# Side-chain swaps in a minibinder against a NIPSNAP domain-containing protein

The target was the NIPSNAP domain-containing protein from Levilactobacillus brevis.

Target sequence: MIELEGFPVIQGREVVVHEWMKFLQDHQAAVIETLPAEHMRVESLFSTTINGRLYLFWYSLQSAKGADVSTSTSWVDQQHVAYWRQCIDEGQPSLKMKLENHFESTIDH

Starting binder sequence: RPYKPPSKKTDEELEQRLATLEVHLVEQKAKLAAAKADTTKSKKAQQEVIDQTKRAIAFILRQMAGILAEMKKRQ

Predicted structure:
Amino acid sequence: MIELEGFPVIQGREVVVHEWMKFLQDHQAAVIETLPAEHMRVESLFSTTINGRLYLFWYSLQSAKGADVSTSTSWVDQQHVAYWRQCIDEGQPSLKMKLENHFESTIDH
Amino acid sequence: RPYKPPSKKTDEELEQRLATLEVHLVEQKAKLAAAKADTTKSKKAQQEVIDQTKRAIAFILRQMAGILAEMKKRQ
């Protein structure tokens, strides 16, 4: 299953989003350790500005439906949820993308 | 991964997540007791496991409280 969804950031929380992204980068090994429980093969985060508002986009490639991050015992997931609550504007709709095409090559595997 | 707050979960999802958290809480409490008793590591390494486990317990309790509050609101 491949998903791409964009979430609006609360106006004025952009500095905290930067801290959040740096936190994930600084703890990359610990983040990667959380992925098997979520059946997550690939997770990528993107940011962009749309009509003056910052958005964070989650791209995911999963082999099955994964565990709920709110039940994680991993400390990086706990901090991730804390950042989510500080930064994401839950009062506005997300942008969920329809998958139109997906291609993978096995040449370099 | 995107976070889905209790207000956006179904009643069945809330009950399932609460049950999962109760299991994890028992496990983390046992892990904490074992970590306190484990002297095979350096004191620094032992304390780091203790602290991480305490934070996991605190997180679990906060998530359970949020779920229970949402369930009560729906009554």

None of these binders was made or assayed; all structures and binding effects are computed predictions.

## Trial 1: asparagine in place of Arg17

Asparagine in place of Arg17 was predicted to make a far tighter binder than the starting sequence. The start had no reliably modelled position on the target, so there were no old contacts to compare. Asn17, in the binder's first helix, rested against the target's Asp68 and Thr71, suggesting that a short polar side chain fitted where a long one could not. This variant became the parent sequence.

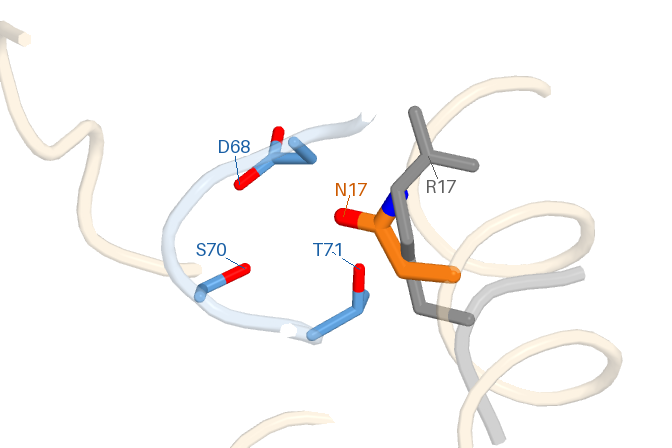
Asparagine (orange) in place of Arg17 (gray), with target residues Asp68, Ser70 and Thr71 in blue. The close-ups each come from a single predicted structure, whose polar contacts are dashed; the text counts only contacts that most of the models share.

## Trial 2: isoleucine in place of Phe59

When isoleucine replaced Phe59 in the parent sequence, predicted binding was weakened. From the binder's second helix, the phenyl ring had lain against the target's Ser70, Gln78 and Val81. Isoleucine kept Gln78 but traded the others for target Thr73, which lost its contacts with binder His24 and Gln28. A shorter, branched side chain probably could not span the same surface. Phe59 stayed.

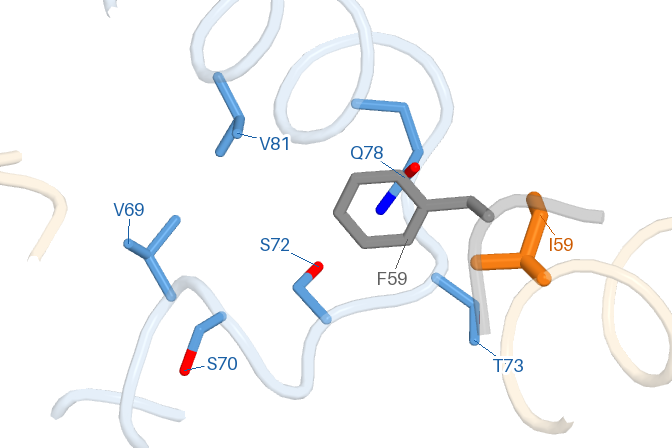
Isoleucine in place of Phe59, with target residues including Ser70, Thr73, Gln78 and Val81.

## Trial 3: arginine in place of Gln52

Here arginine in place of Gln52 kept predicted binding steady. Both side chains reached from the second helix to the target's Trp75. Either can lie along an aromatic ring, and the added charge apparently offered little. The swap was not kept.

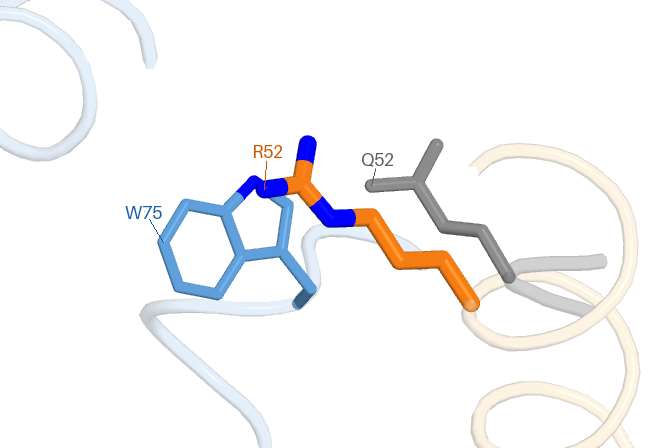
Arginine in place of Gln52, beside the target's Trp75.

## Trial 4: tyrosine in place of Gln63

Tyrosine in place of Gln63 was predicted to make the binder far looser than the parent sequence. The glutamine, in the second helix, had hydrogen-bonded to the target's Arg85, whereas tyrosine only grazed that residue and Ser70. Binder Phe59 also lost target Ser70, and binder Tyr3 lost target Val69, so the bulky ring may have disturbed the surrounding fit. Gln63 was retained.

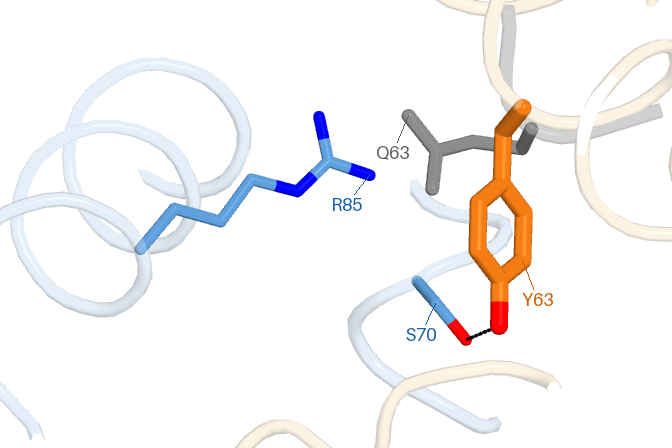
Tyrosine in place of Gln63, with the target's Ser70 and Arg85.

## Trial 5: phenylalanine in place of Tyr3

When phenylalanine replaced Tyr3 in the binder's N-terminal loop, modelled binding was essentially unchanged. The ring still touched the target's Val69, Ser70, Val81, Trp84 and Arg85. Tyrosine's hydrogen bond to Arg85 and its backbone hydrogen bond to Trp84 both disappeared, suggesting that neither was essential. The parent sequence kept Tyr3.

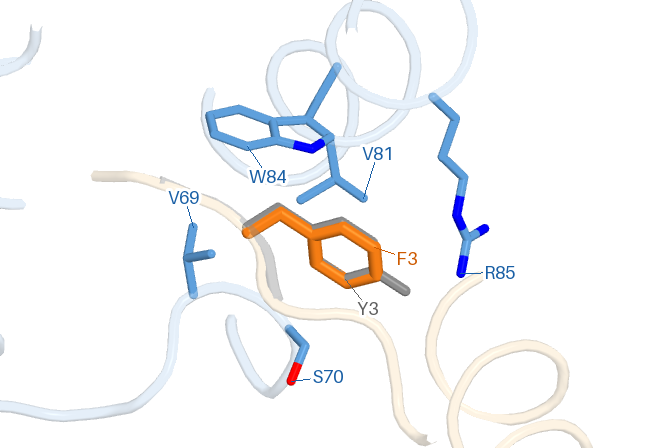
Phenylalanine in place of Tyr3, with the target's Val69, Ser70, Val81, Trp84 and Arg85.

## Trial 6: aspartate in place of Gln63

Aspartate in place of Gln63 lowered predicted binding, even though a salt bridge replaced the hydrogen bond to the target's Arg85. As with tyrosine at this position, binder Phe59 lost contact with target Ser70. Preserving that neighbouring fit may have mattered more than pairing charges. The swap was dropped.

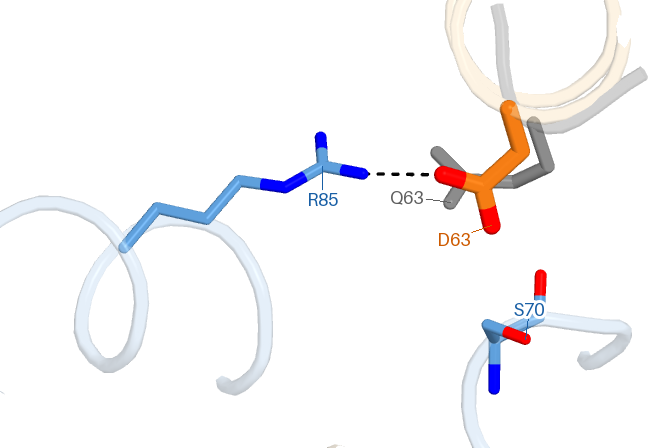
Aspartate in place of Gln63, with the target's Ser70 and Arg85.

## Trial 7: serine in place of Tyr3

Serine in place of Tyr3 gave a binder expected to be neither tighter nor looser than the parent sequence. Serine gave up the target's Val69, Ser70 and Arg85 but held Val81 and Trp84, including the backbone hydrogen bond. New contacts may have compensated: binder Lys4 formed a salt bridge with target Glu5 and touched target Phe7, while binder Asn17 hydrogen-bonded to target Asp68. Serine was not carried forward.

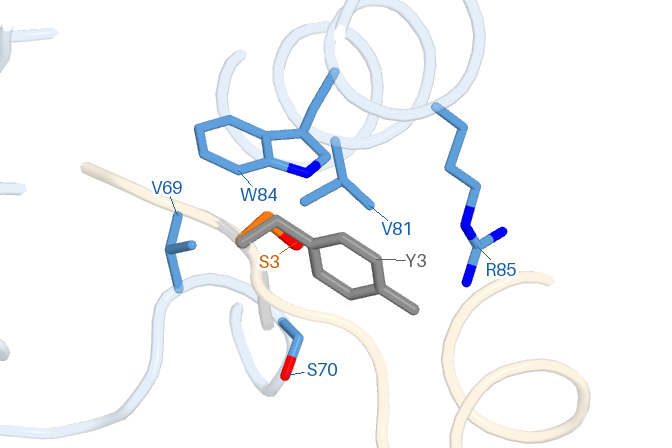
Serine in place of Tyr3, with the target's Val69, Ser70, Val81, Trp84 and Arg85.

## Trial 8: arginine in place of Lys8, tyrosine in place of Phe59

When arginine in place of Lys8 and tyrosine in place of Phe59 were introduced together, predicted binding was weakened. In the binder's loop, Arg8 preserved lysine's salt bridge and hydrogen bond to target Glu90 and added packing there. Tyr59 kept the target's Gln78 but lost Ser70 and Val81. The resemblance to isoleucine pointed to position 59, although neither swap was tried alone. Both were discarded.

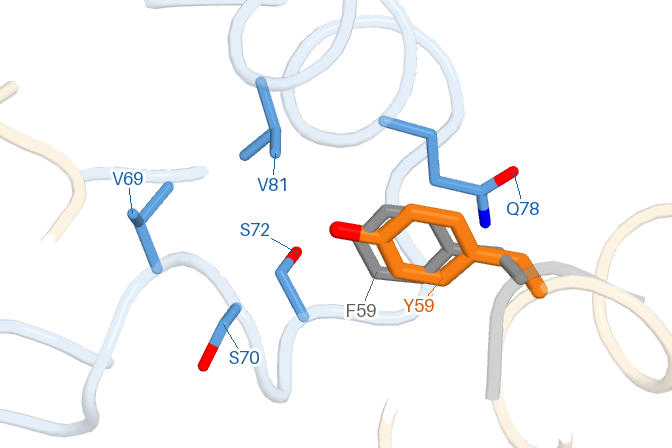
Tyrosine in place of Phe59, with target residues including Ser70, Gln78 and Val81.

## Trial 9: leucine in place of Pro2

Here leucine in place of Pro2 held computed binding level. Like proline, it sat in the binder's loop against the target's aromatic Phe7, Trp58 and Trp84. Binder Arg1 rearranged and gained a salt bridge with target Glu43, while binder Tyr3 lost its backbone hydrogen bond to target Trp84. The parent sequence was unchanged.

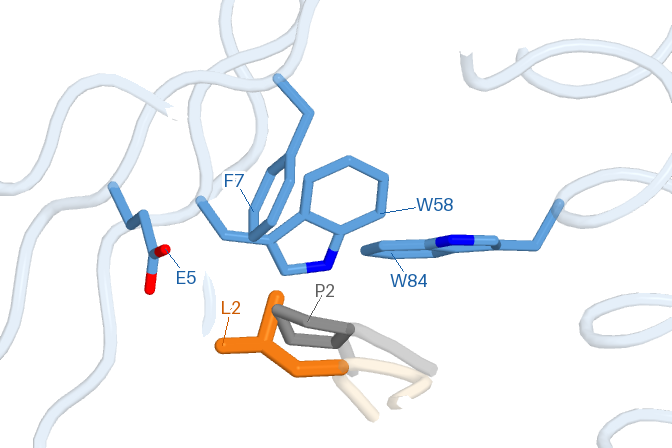
Leucine in place of Pro2, with the target's Glu5, Phe7, Trp58 and Trp84.

## Trial 10: leucine in place of Phe59

Leucine in place of Phe59 was predicted to make a much looser binder. Of the ring's target partners, only Gln78 remained. Binder Gln63 also lost its hydrogen bond to target Arg85, and binder Gln28 lost target Thr73, which binder Ile60 now touched. Every replacement for Phe59 had forfeited the target's Ser70 and Val81, suggesting that the plain ring's shape mattered beyond its hydrophobicity. The swap was rejected.

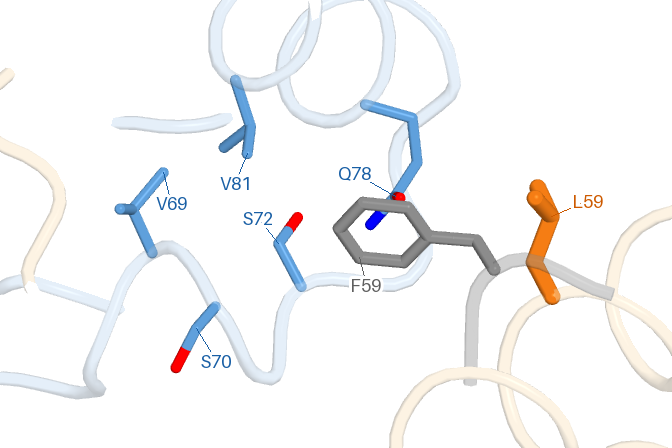
Leucine in place of Phe59, with target residues including Ser70, Gln78 and Val81.

## Trial 11: valine in place of Thr20

With valine in place of Thr20, predicted binding was left about the same. Both of these similarly shaped residues leaned from the first helix onto the target's Thr71, so the hydroxyl of binder Thr20 appeared dispensable. Valine was not adopted.

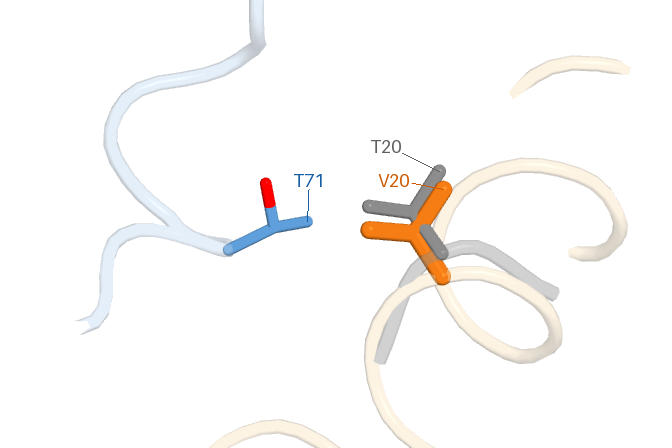
Valine in place of Thr20, beside the target's Thr71.

## Trial 12: glutamate in place of Arg62

Glutamate in place of Arg62 kept modelled binding steady. The arginine, in the second helix, had put a positive charge near the target's Arg85, and glutamate turned that pairing into a salt bridge. The contacts did not explain why this brought no gain. Arg62 remained in the parent sequence.

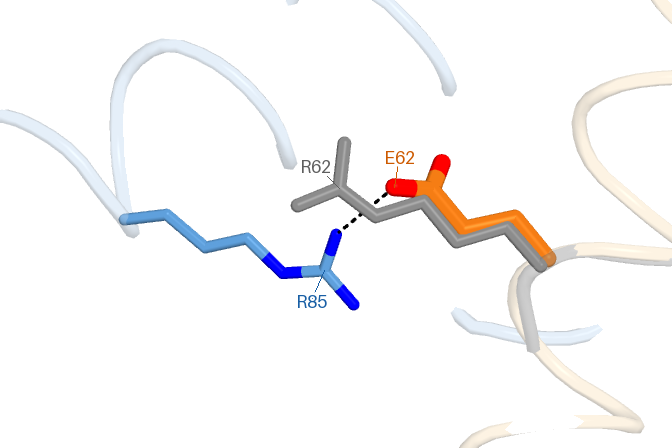
Glutamate in place of Arg62, beside the target's Arg85.

## Trial 13: asparagine in place of Arg1, glutamate in place of Leu21

Asparagine in place of Arg1, together with glutamate in place of Leu21, was predicted to loosen binding. Asn1 kept the backbone hydrogen bonds to the target's Glu43 and His80, but lost arginine's salt bridge with Glu38 and hydrogen bond to the Ala67 backbone. Binder Glu21, in the first helix, touched target Thr71 as leucine had. Losing a positive charge near acidic residues or putting a charge at a packing position could each have been responsible. Neither swap was kept.

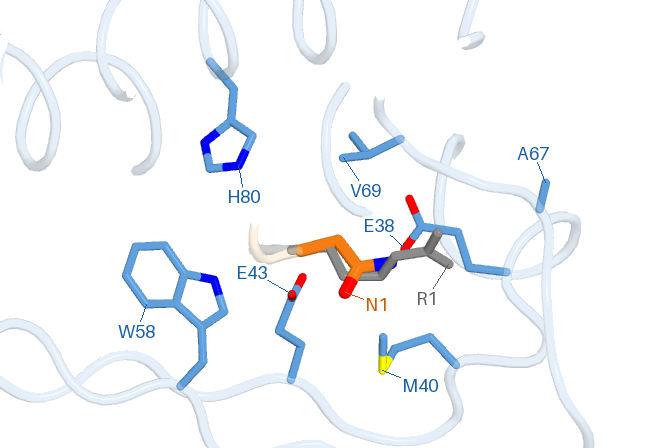
Asparagine in place of Arg1, with target residues including Glu38, Glu43, Ala67 and His80.

## Trial 14: tyrosine in place of Thr20

When tyrosine replaced Thr20, computed binding was weakened. The new side chain still met the target's Thr71, and no lost contact accounted for the decline. Since valine had been tolerated, the site may have favored a small residue over a large ring. Thr20 stayed.

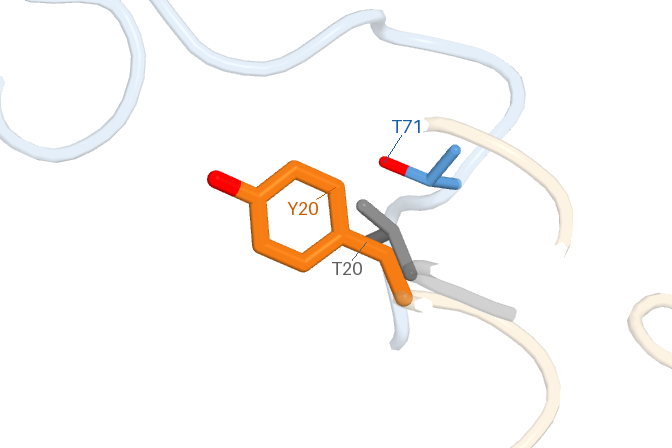
Tyrosine in place of Thr20, beside the target's Thr71.

## Trial 15: valine in place of Tyr3, tryptophan in place of Gln16

Here valine in place of Tyr3 and tryptophan in place of Gln16 kept predicted binding steady. Like serine, Val3 retained only the target's Val81 and Trp84. In the first helix, Gln16 had lacked a lasting partner, whereas Trp16 lay along target Lys65, Gly66 and Ala67. Binder Glu13 also gained a salt bridge with that lysine. Gains and losses may have cancelled, or both may have been minor. The pair was not carried forward.

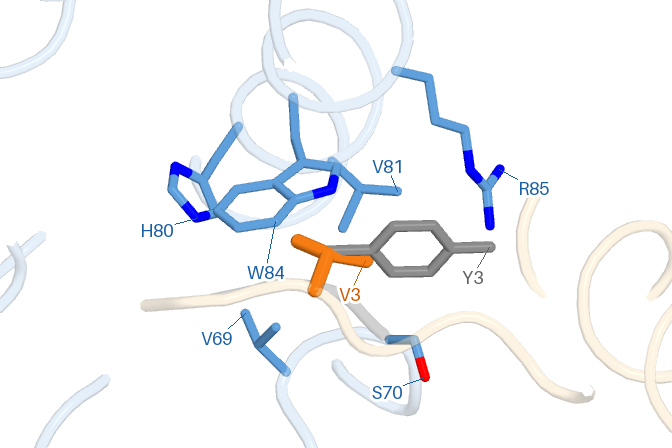
Valine in place of Tyr3, with target residues including Val69, Val81, Trp84 and Arg85.

## Trial 16: tyrosine in place of Asn17

Tyrosine in place of Asn17 gave a binder predicted to be looser than the parent sequence. It still touched the target's Asp68 and Thr71, but binder Lys9 lost its salt bridge with target Asp68 and its hydrogen bond to target Ser70. With arginine also faring poorly here, excess size was a plausible cause. Asn17 was retained.

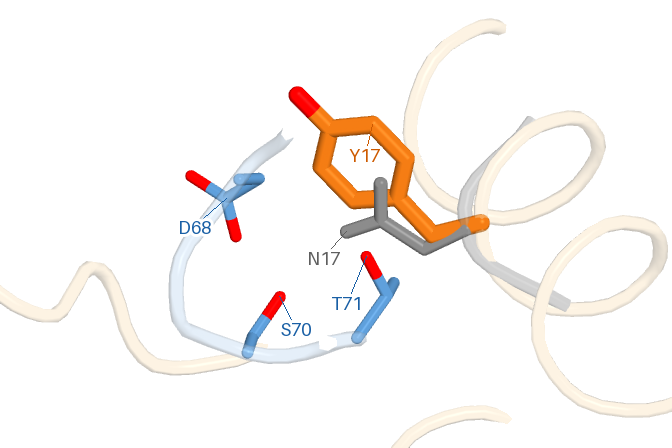
Tyrosine in place of Asn17, with the target's Asp68, Ser70 and Thr71.

## Trial 17: isoleucine in place of Pro2

When isoleucine replaced Pro2, predicted binding improved. It met the same target rings, Phe7, Trp58 and Trp84, and binder Arg1 gained a salt bridge with target Glu43. Leucine had done both without benefit, but isoleucine also preserved the backbone hydrogen bond from binder Tyr3 to target Trp84. That bond had seemed dispensable elsewhere, so a better fit of isoleucine's branched shape may have been the difference. This variant became the parent sequence.

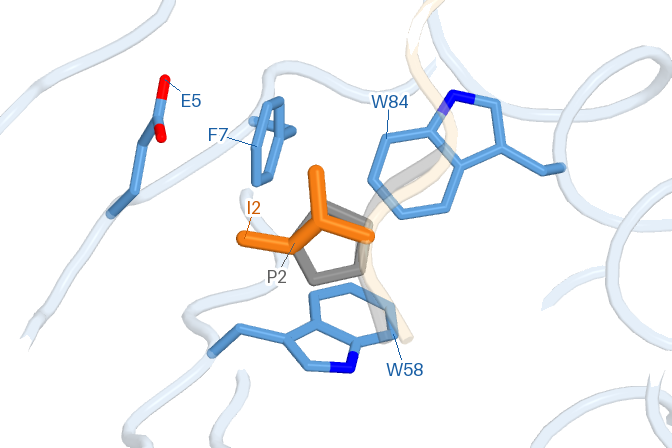
Isoleucine in place of Pro2, with the target's Glu5, Phe7, Trp58 and Trp84.

## Trial 18: glutamate in place of Gln16

Glutamate in place of Gln16 left modelled binding steady. Where glutamine had made no persistent contact, glutamate formed a salt bridge with the target's Lys65. Such pairs often add little when water competes for both charges, which may have applied here. The swap was not kept.

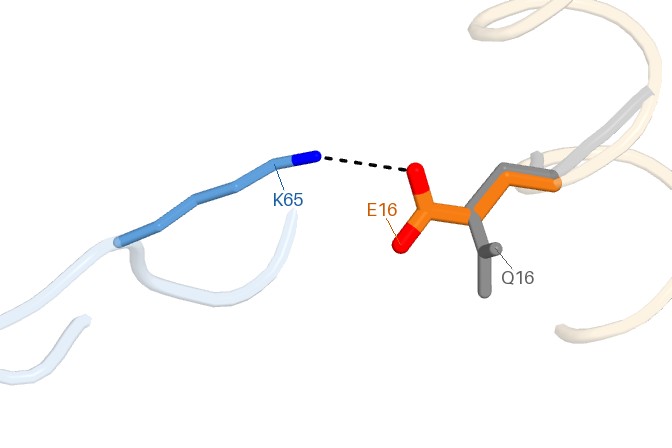
Glutamate in place of Gln16, beside the target's Lys65.

## Trial 19: lysine in place of Arg1, aspartate in place of Arg62

Lysine in place of Arg1, combined with aspartate in place of Arg62, was predicted to make the binder tighter than the parent sequence. Lys1 kept the salt bridges with the target's Glu38 and Asp77 and added packing against both, but lost the bridge to Glu43. Binder Asp62 replaced a repulsion with a salt bridge to target Arg85, while binder Gln63 exchanged its hydrogen bond to that arginine for contact with target Ser70. Neither swap could be credited alone, especially as glutamate at position 62 had brought no gain. Both were kept.

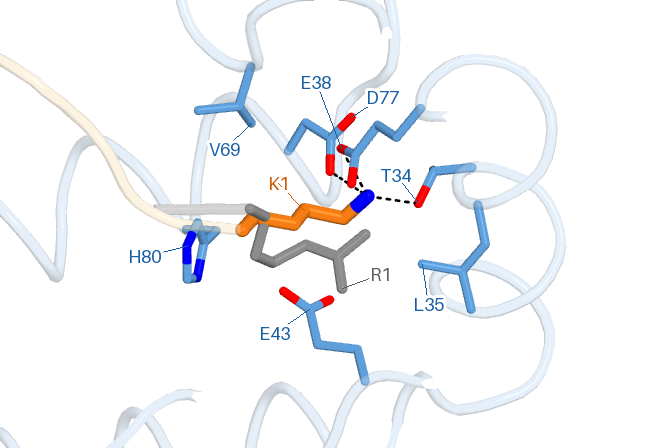
Lysine in place of Arg1, with target residues including Thr34, Glu38, Glu43, Asp77 and His80.

## The resulting design: Lys1, Ile2, Asn17 and Asp62

The best design overall came from trial 19 and was predicted to bind far better than the start, with a confidently modelled interface.

Final binder sequence: KIYKPPSKKTDEELEQNLATLEVHLVEQKAKLAAAKADTTKSKKAQQEVIDQTKRAIAFILDQMAGILAEMKKRQ

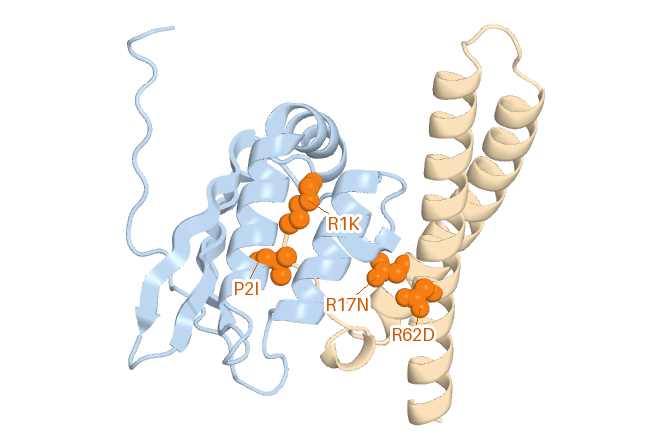
The whole final complex, with the target in pale blue, the binder in pale orange and the side chains that differ from the start as orange spheres.

## What the target wanted from a binder

In the binder's loop, the predictions favored isoleucine at position 2 against the target's Phe7, Trp58 and Trp84. They also appeared to favor a positive residue at position 1 near target Glu38 and Asp77, though that position changed only in paired swaps. Binder Lys8 and Lys9 paired with target Glu90 and Asp68, respectively. Position 3 tolerated both small and aromatic residues.

In the binder's helices, the predictions favored compact side chains facing target Thr71: asparagine at 17, and threonine or valine at 20. They preferred phenylalanine at 59, spanning the target's Ser70, Gln78 and Val81, and glutamine at 63. An acidic residue at 62 complemented target Arg85, but accompanied a gain only alongside binder Lys1.

The predictions argued against bulky residues at binder positions 17, 20 and 63, aspartate at 63, and aliphatic replacements for Phe59. A new salt bridge was not by itself a reliable sign of tighter predicted binding.